# Exploring a nanobody interface with an actinomycete thioesterase-like protein

The target was a fluoroacetyl-CoA-specific thioesterase-like domain-containing protein from Actinomycetes.

Target sequence: MTAGTLRNRRTVTAEESAERWGNTGLDVLSTPAILGHVEQLCDAAMKPRIAEGQMTVGVAITLHHRAPVRVGRTVEYQVDAPGFARRMEFAFRLLDESGQTVCSGTHERAVIDVDAFKARMADRPVGARPANDVPARMEASG

Starting nanobody: QVQLQESGGGLVQAGGSLRLSCAASGNVFKGAMMGWYRQAPGKEREFVAAITDKGNEFYADSVKGRFTISRDNAKNTVYLQMNSLKPEDTAVYYCASITRNYWGQGTQVTVSS

Folding the sequences together gives this model.
Amino acid sequence: MTAGTLRNRRTVTAEESAERWGNTGLDVLSTPAILGHVEQLCDAAMKPRIAEGQMTVGVAITLHHRAPVRVGRTVEYQVDAPGFARRMEFAFRLLDESGQTVCSGTHERAVIDVDAFKARMADRPVGARPANDVPARMEASG
Amino acid sequence: QVQLQESGGGLVQAGGSLRLSCAASGNVFKGAMMGWYRQAPGKEREFVAAITDKGNEFYADSVKGRFTISRDNAKNTVYLQMNSLKPEDTAVYYCASITRNYWGQGTQVTVSS
């Protein structure tokens, strides 16, 4: 019944370093970079299940950054894709070269209708109260 | 209107290799995360591999170590190098622009035992 695990094994780059966030002397994979990669994996997992004109957006994340991984070392991301729903919770983890979990957590994503979201954003001046829904549509074409 | 076109599928013996290509229009490809998915008879379409515009690669567990995704941004083309093919890899393979939410038409890969 497992929907599957998506994996990404990569060498940590300087662009992914905690030093880019002002943490001088911490040349290690940053928490924000981890979040970005997790979102990309979740998007890829969801692609076959969403309809034309839909996309997914992040709603929540719990992230436990347990150990560092230096720039230049490898890390493996693993994301467990859940069954399809309007809101979905993904479990994720990162493993270092020894196979130890260095980061873990959960990430909730929601399916949105891009045209409906764009319409709501067009009706709101900058600084207006946020909509009740979790929004974002990227593009419409074709 | 075809904005993604796969090629390179075919029949191959188990243990063999194939390279799939996907030519994309610029507006579908540039800045987008591109991917490969597959659908075997009687099964749902499943994720195989993805690559971001920055070159970050993602793989399904079942293909890790055997398949390699790559992209040529000058040619608006994404590739899937498939090595050590197994009969379980038999499927229609679809190119996708994940960011722009487009699908290609698919190319058949058949791995014989």

All structures and outcomes here were computed, not measured. Numbering is sequential along each chain rather than by an antibody convention.

The nanobody lay across a helical patch and a neighbouring strand. Its framework residues Y37, F47 and W103 covered target L6, A44, K47 and P48, while its E44 and D61 formed salt bridges with target R49 and R7. CDR2 ran along the strand, and CDR3 reached the area around target K47. This design was the first baseline, and every change below was made to the nanobody.

## Variant 1

F58V shortened a CDR2 residue that packed against target N8, Q40 and L41. I98K put a charge in CDR3 where isoleucine touched target D43, A44 and K47. The variant ranked far lower, with no reliable pose. Lost packing or repulsion from target K47 could have been responsible.

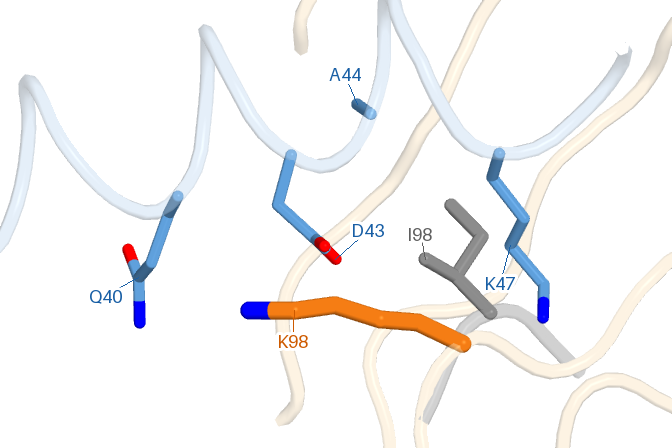
I98K near target D43, A44 and K47, with the old side chain gray, the new one orange and target residues blue. These views use one predicted model apiece and draw its polar contacts as dashes; the discussion ignores those that don't recur across predictions.

## Variant 2

Y59R, R100W and N101D came together. Y59 grazed target R7, R100 had no stable partner, and N101 hydrogen-bonded to target K47 and the backbone of A51 and Q54. Predicted affinity fell sharply, and the placement was uncertain. Aspartate lacks asparagine's donor group, which may have cost the backbone bonds.

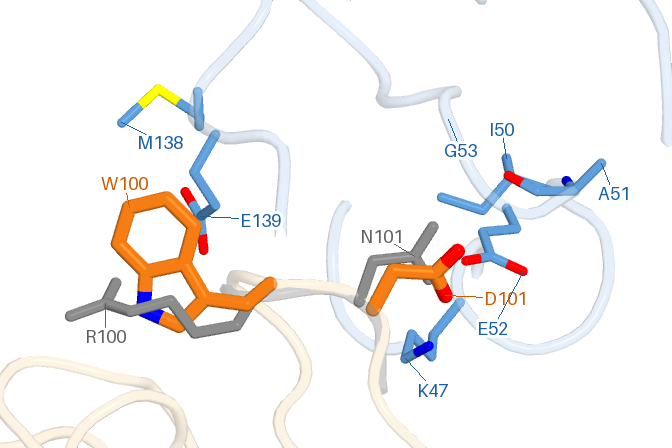
N101D and R100W near target K47, A51 and E52.

## Variant 3

F58L and N101L placed leucines at the aromatic contact with target L41 and the polar contact with K47. Y59Q and R100Y altered peripheral residues. Predicted binding was much weaker. Without a dependable complex, the four effects could not be separated.

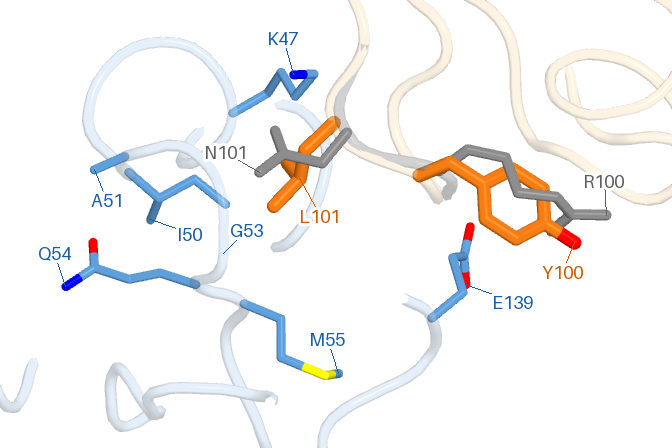
N101L and R100Y near target K47, A51 and Q54.

## Variant 4

F58G removed the ring beside target Q40 and L41, and R100Y replaced an unengaged arginine. I98R and N101K made two neighbours of target K47 positive. The set was predicted to be very harmful and gave no convincing pose. Glycine may have left a cavity, and the new charges may have repelled K47.

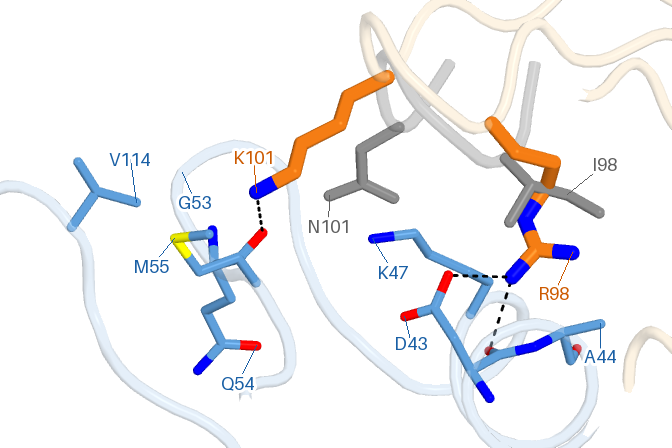
N101K and I98R near target D43, K47 and Q54.

## Variant 5

F58W enlarged the ring against target N8, Q40 and L41, while A96Y enlarged a CDR3 residue that only brushed target K47. This pair ranked far below the baseline. No clear binding mode emerged, perhaps because the added bulk crowded the interface or the nanobody itself.

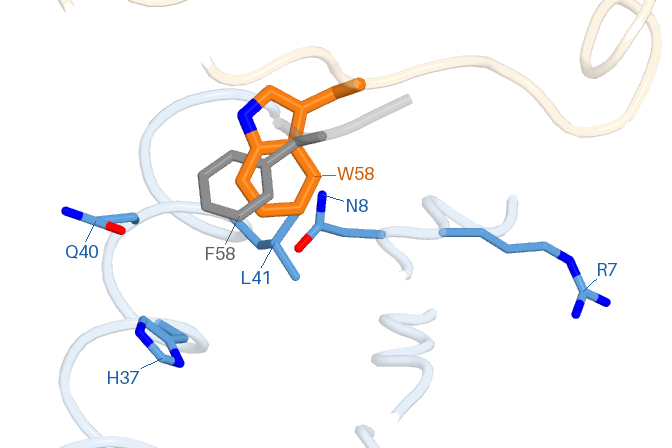
F58W near target N8, Q40 and L41.

## Variant 6

E57D shortened a residue whose backbone bonded to target N8. S97D added an acid at the fringe of target K47, and I98T made the contact with D43, A44 and K47 smaller and more polar. Predicted affinity dropped steeply, leaving the pose unresolved. Any attraction to K47 apparently failed to offset the costs.

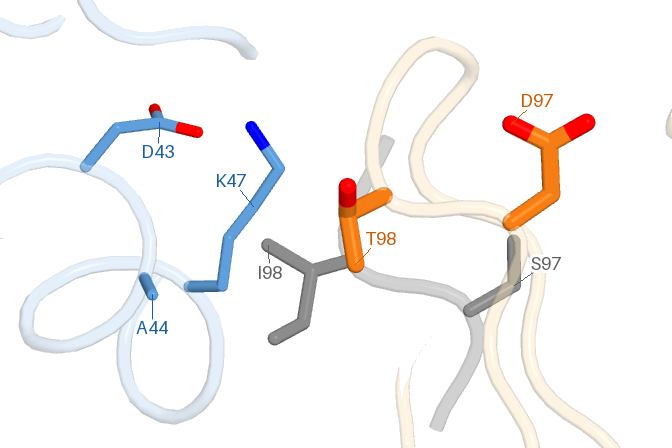
I98T and S97D near target D43, A44 and K47.

## Variant 7

A50S, Y59V and R100K altered residues with little target contact, amounting to Y59's light touch on R7. The variant ranked much lower and could not be placed reliably. The old contacts did not explain this.

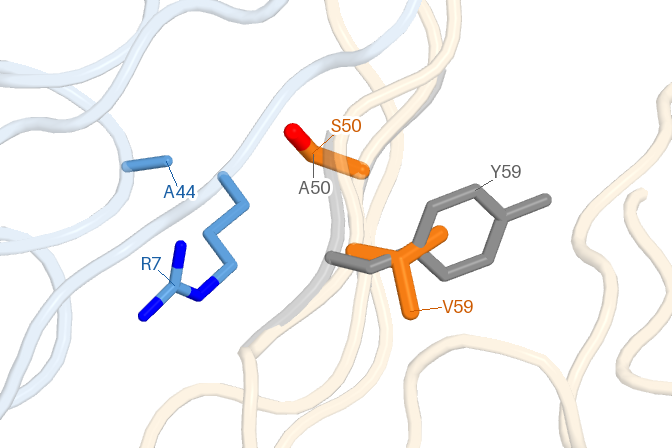
Y59V and A50S near target R7 and A44.

## Variant 8

T52P and Y59F changed two CDR2 residues that skimmed target Q40 and R7, respectively. Predicted binding was stronger, and this became the baseline.

P52 packed against target Q40, F59's backbone hydrogen-bonded to N8, and F58 gained contact with A44. Nanobody N56 lost its hold on target R10. Since F59's new bond used the main chain, the gain may have reflected a reseating of CDR2, with neither change separately credited.

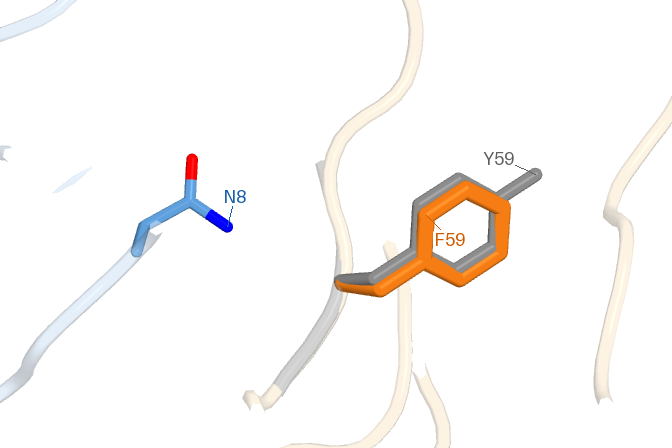
Y59F beside target N8.

## Variant 9

F58Y added a hydroxyl to the ring now resting on target Q40, L41 and A44. N101D altered the hydrogen-bonding partner of target K47, A51 and Q54, and Y102W enlarged a residue scarcely touching K47. The variant ranked far lower, without a trustworthy pose. Burying a hydroxyl or losing the amide donor may have been costly.

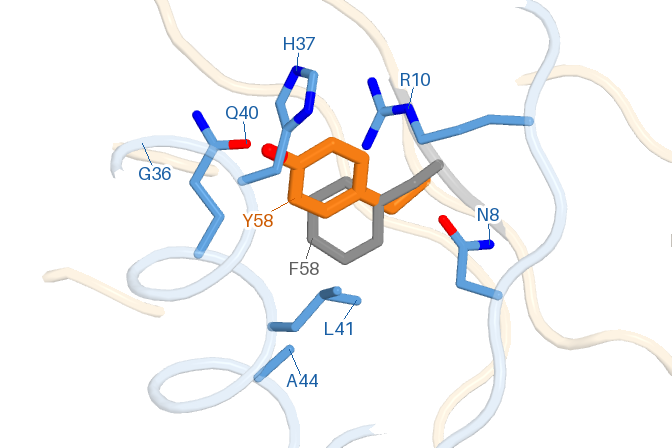
F58Y near target Q40, L41 and A44.

## Variant 10

F58L again replaced the ring against target L41. In CDR3, I98Y, N101Q and Y102W enlarged three residues around target K47, with I98 also touching D43. These changes were predicted to be severely harmful. The arrangement was uncertain, so crowding around K47 remained only a possible explanation.

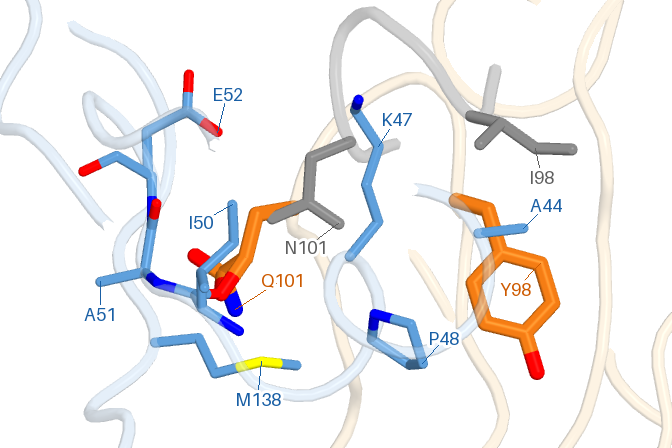
N101Q and I98Y near target A44, K47 and A51.

## Variant 11

E57I replaced a residue now only grazing target R10, and F58N made the contact with L41 polar. N101D and Y102R introduced charges at a close and a marginal contact with target K47. Predicted affinity fell a long way, and no firm pose was found. Asparagine probably suited the nonpolar L41 surface poorly.

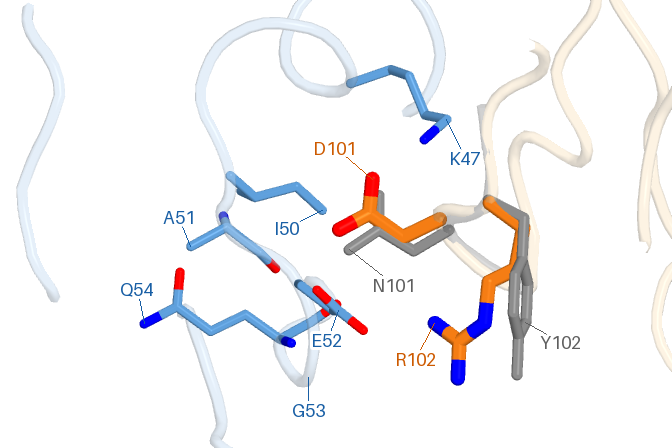
N101D and Y102R near target K47, A51 and Q54.

## Variant 12

In CDR1, K30S changed a residue with no lasting contact, and M33Y replaced one that packed on target Q40. F58I altered the neighbouring contact with Q40, L41 and A44. Predicted binding was far weaker, with an ill-defined pose. Tyrosine may have fitted less well than flexible methionine, though it was not tested alone.

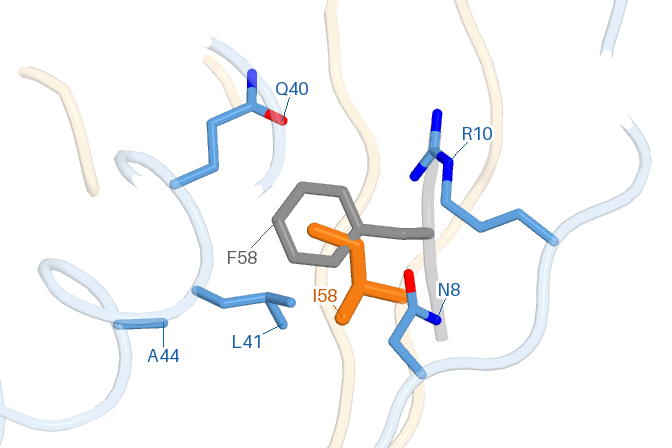
F58I near target Q40, L41 and A44.

## Variant 13

T99S and R100S shrank two CDR3 residues without steady contacts. N101F replaced the amide that touched target I50 and bonded to K47, A51 and Q54. The variant ranked higher and was carried forward.

F101 lay against target E52, G53 and Q54. S99 hydrogen-bonded to D43, and the backbones of S97 and S100 bonded to K47, which I98 no longer packed against. The small serines may have let the main chain engage K47 while the ring covered the target loop. N101's hydrogen bonds were evidently replaceable in this combination.

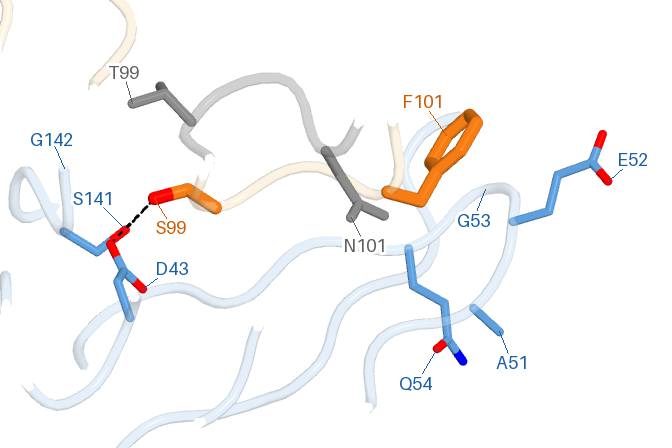
N101F and T99S near target D43, E52, G53 and Q54.

## Variant 14

G31K and A32S changed CDR1 residues without stable contacts. P52T restored threonine where proline now only brushed target Q40. F58I replaced the ring touching target R10, Q40, L41 and A44. Predicted affinity rose, making this the new baseline.

The pose shifted, and I58 packed against target L6, N8 and L41. F59 formed a backbone-to-backbone bond with R7, E57's backbone bonded to N8, and N56 returned to R10. Nanobody K64 lost a bond to target R9, and F101 lost contact with G53. K31 and S32 remained unengaged.

Isoleucine's branched shape may have suited the strand pairing. However, F58I also appeared in variant 12, so its effect could not be judged apart from the surrounding changes.

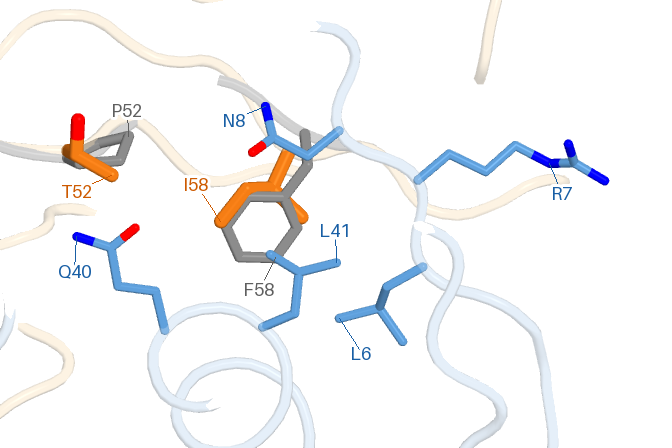
F58I and P52T near target L6, N8, Q40 and L41.

## Variant 15

M33E put an acid at the contact with target Q40. F59Y and F101N restored the original residues at the backbone bond to R7 and the packing against E52. The variant ranked lower, and the baseline stayed.

Y59 kept the backbone bond, but E33 only grazed target Q40 and A44. N101 made just glancing contacts and did not recover its earlier hydrogen bonds. Reduced packing at positions 33 and 101 was the likeliest cause.

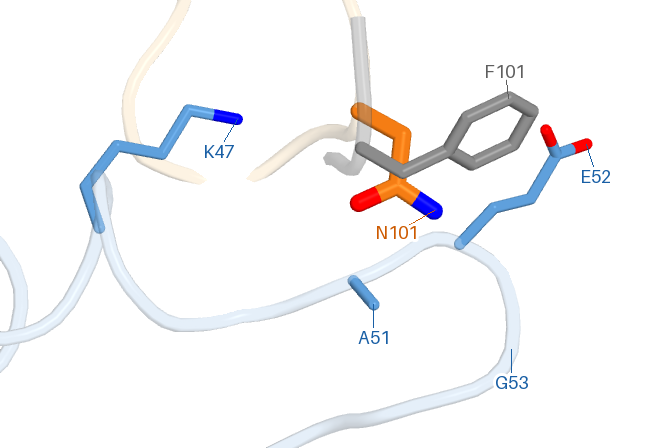
F101N near target K47, A51, E52 and G53.

## The final design and what the target favors

Variant 14 was the best overall, ranking far above the start with a confidently predicted interface. It carried G31K, A32S, F58I, Y59F, T99S, R100S and N101F.

Final nanobody: QVQLQESGGGLVQAGGSLRLSCAASGNVFKKSMMGWYRQAPGKEREFVAAITDKGNEIFADSVKGRFTISRDNAKNTVYLQMNSLKPEDTAVYYCASISSFYWGQGTQVTVSS

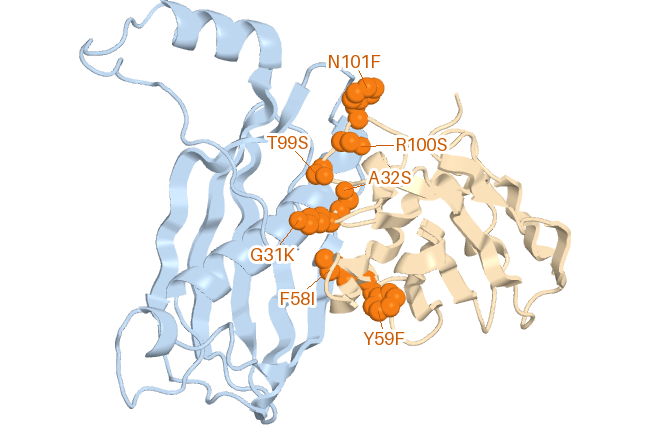
The final complex, with the target pale blue, the nanobody pale orange and side chains that differ from the start as orange spheres.

Along the target strand, the predictions favor backbone hydrogen bonds from nanobody positions 57, 59 and 61 to N8, R7 and T5. They favor a hydrophobic residue at 58 against target L41, with phenylalanine or isoleucine depending on context, and an aromatic at 59.

Over the helical patch, they favor keeping nanobody M33 on Q40, I98 on D43 and A44, and the framework aromatics Y37, F47 and W103. In CDR3, the preferred combination has serines at 99 and 100, phenylalanine at 101 against target E52, and backbone bonds from 97, 100 and 102 to K47. Nanobody E44, D61 and K64 supply salt bridges to target R49, R7 and E76.

The predictions discourage combinations that add charge or several bulky side chains around target K47, replace nanobody M33 or I98, or put tiny, polar or oversized residues at 58. Because every variant combined changes, these are preferences for sets of residues rather than isolated effects.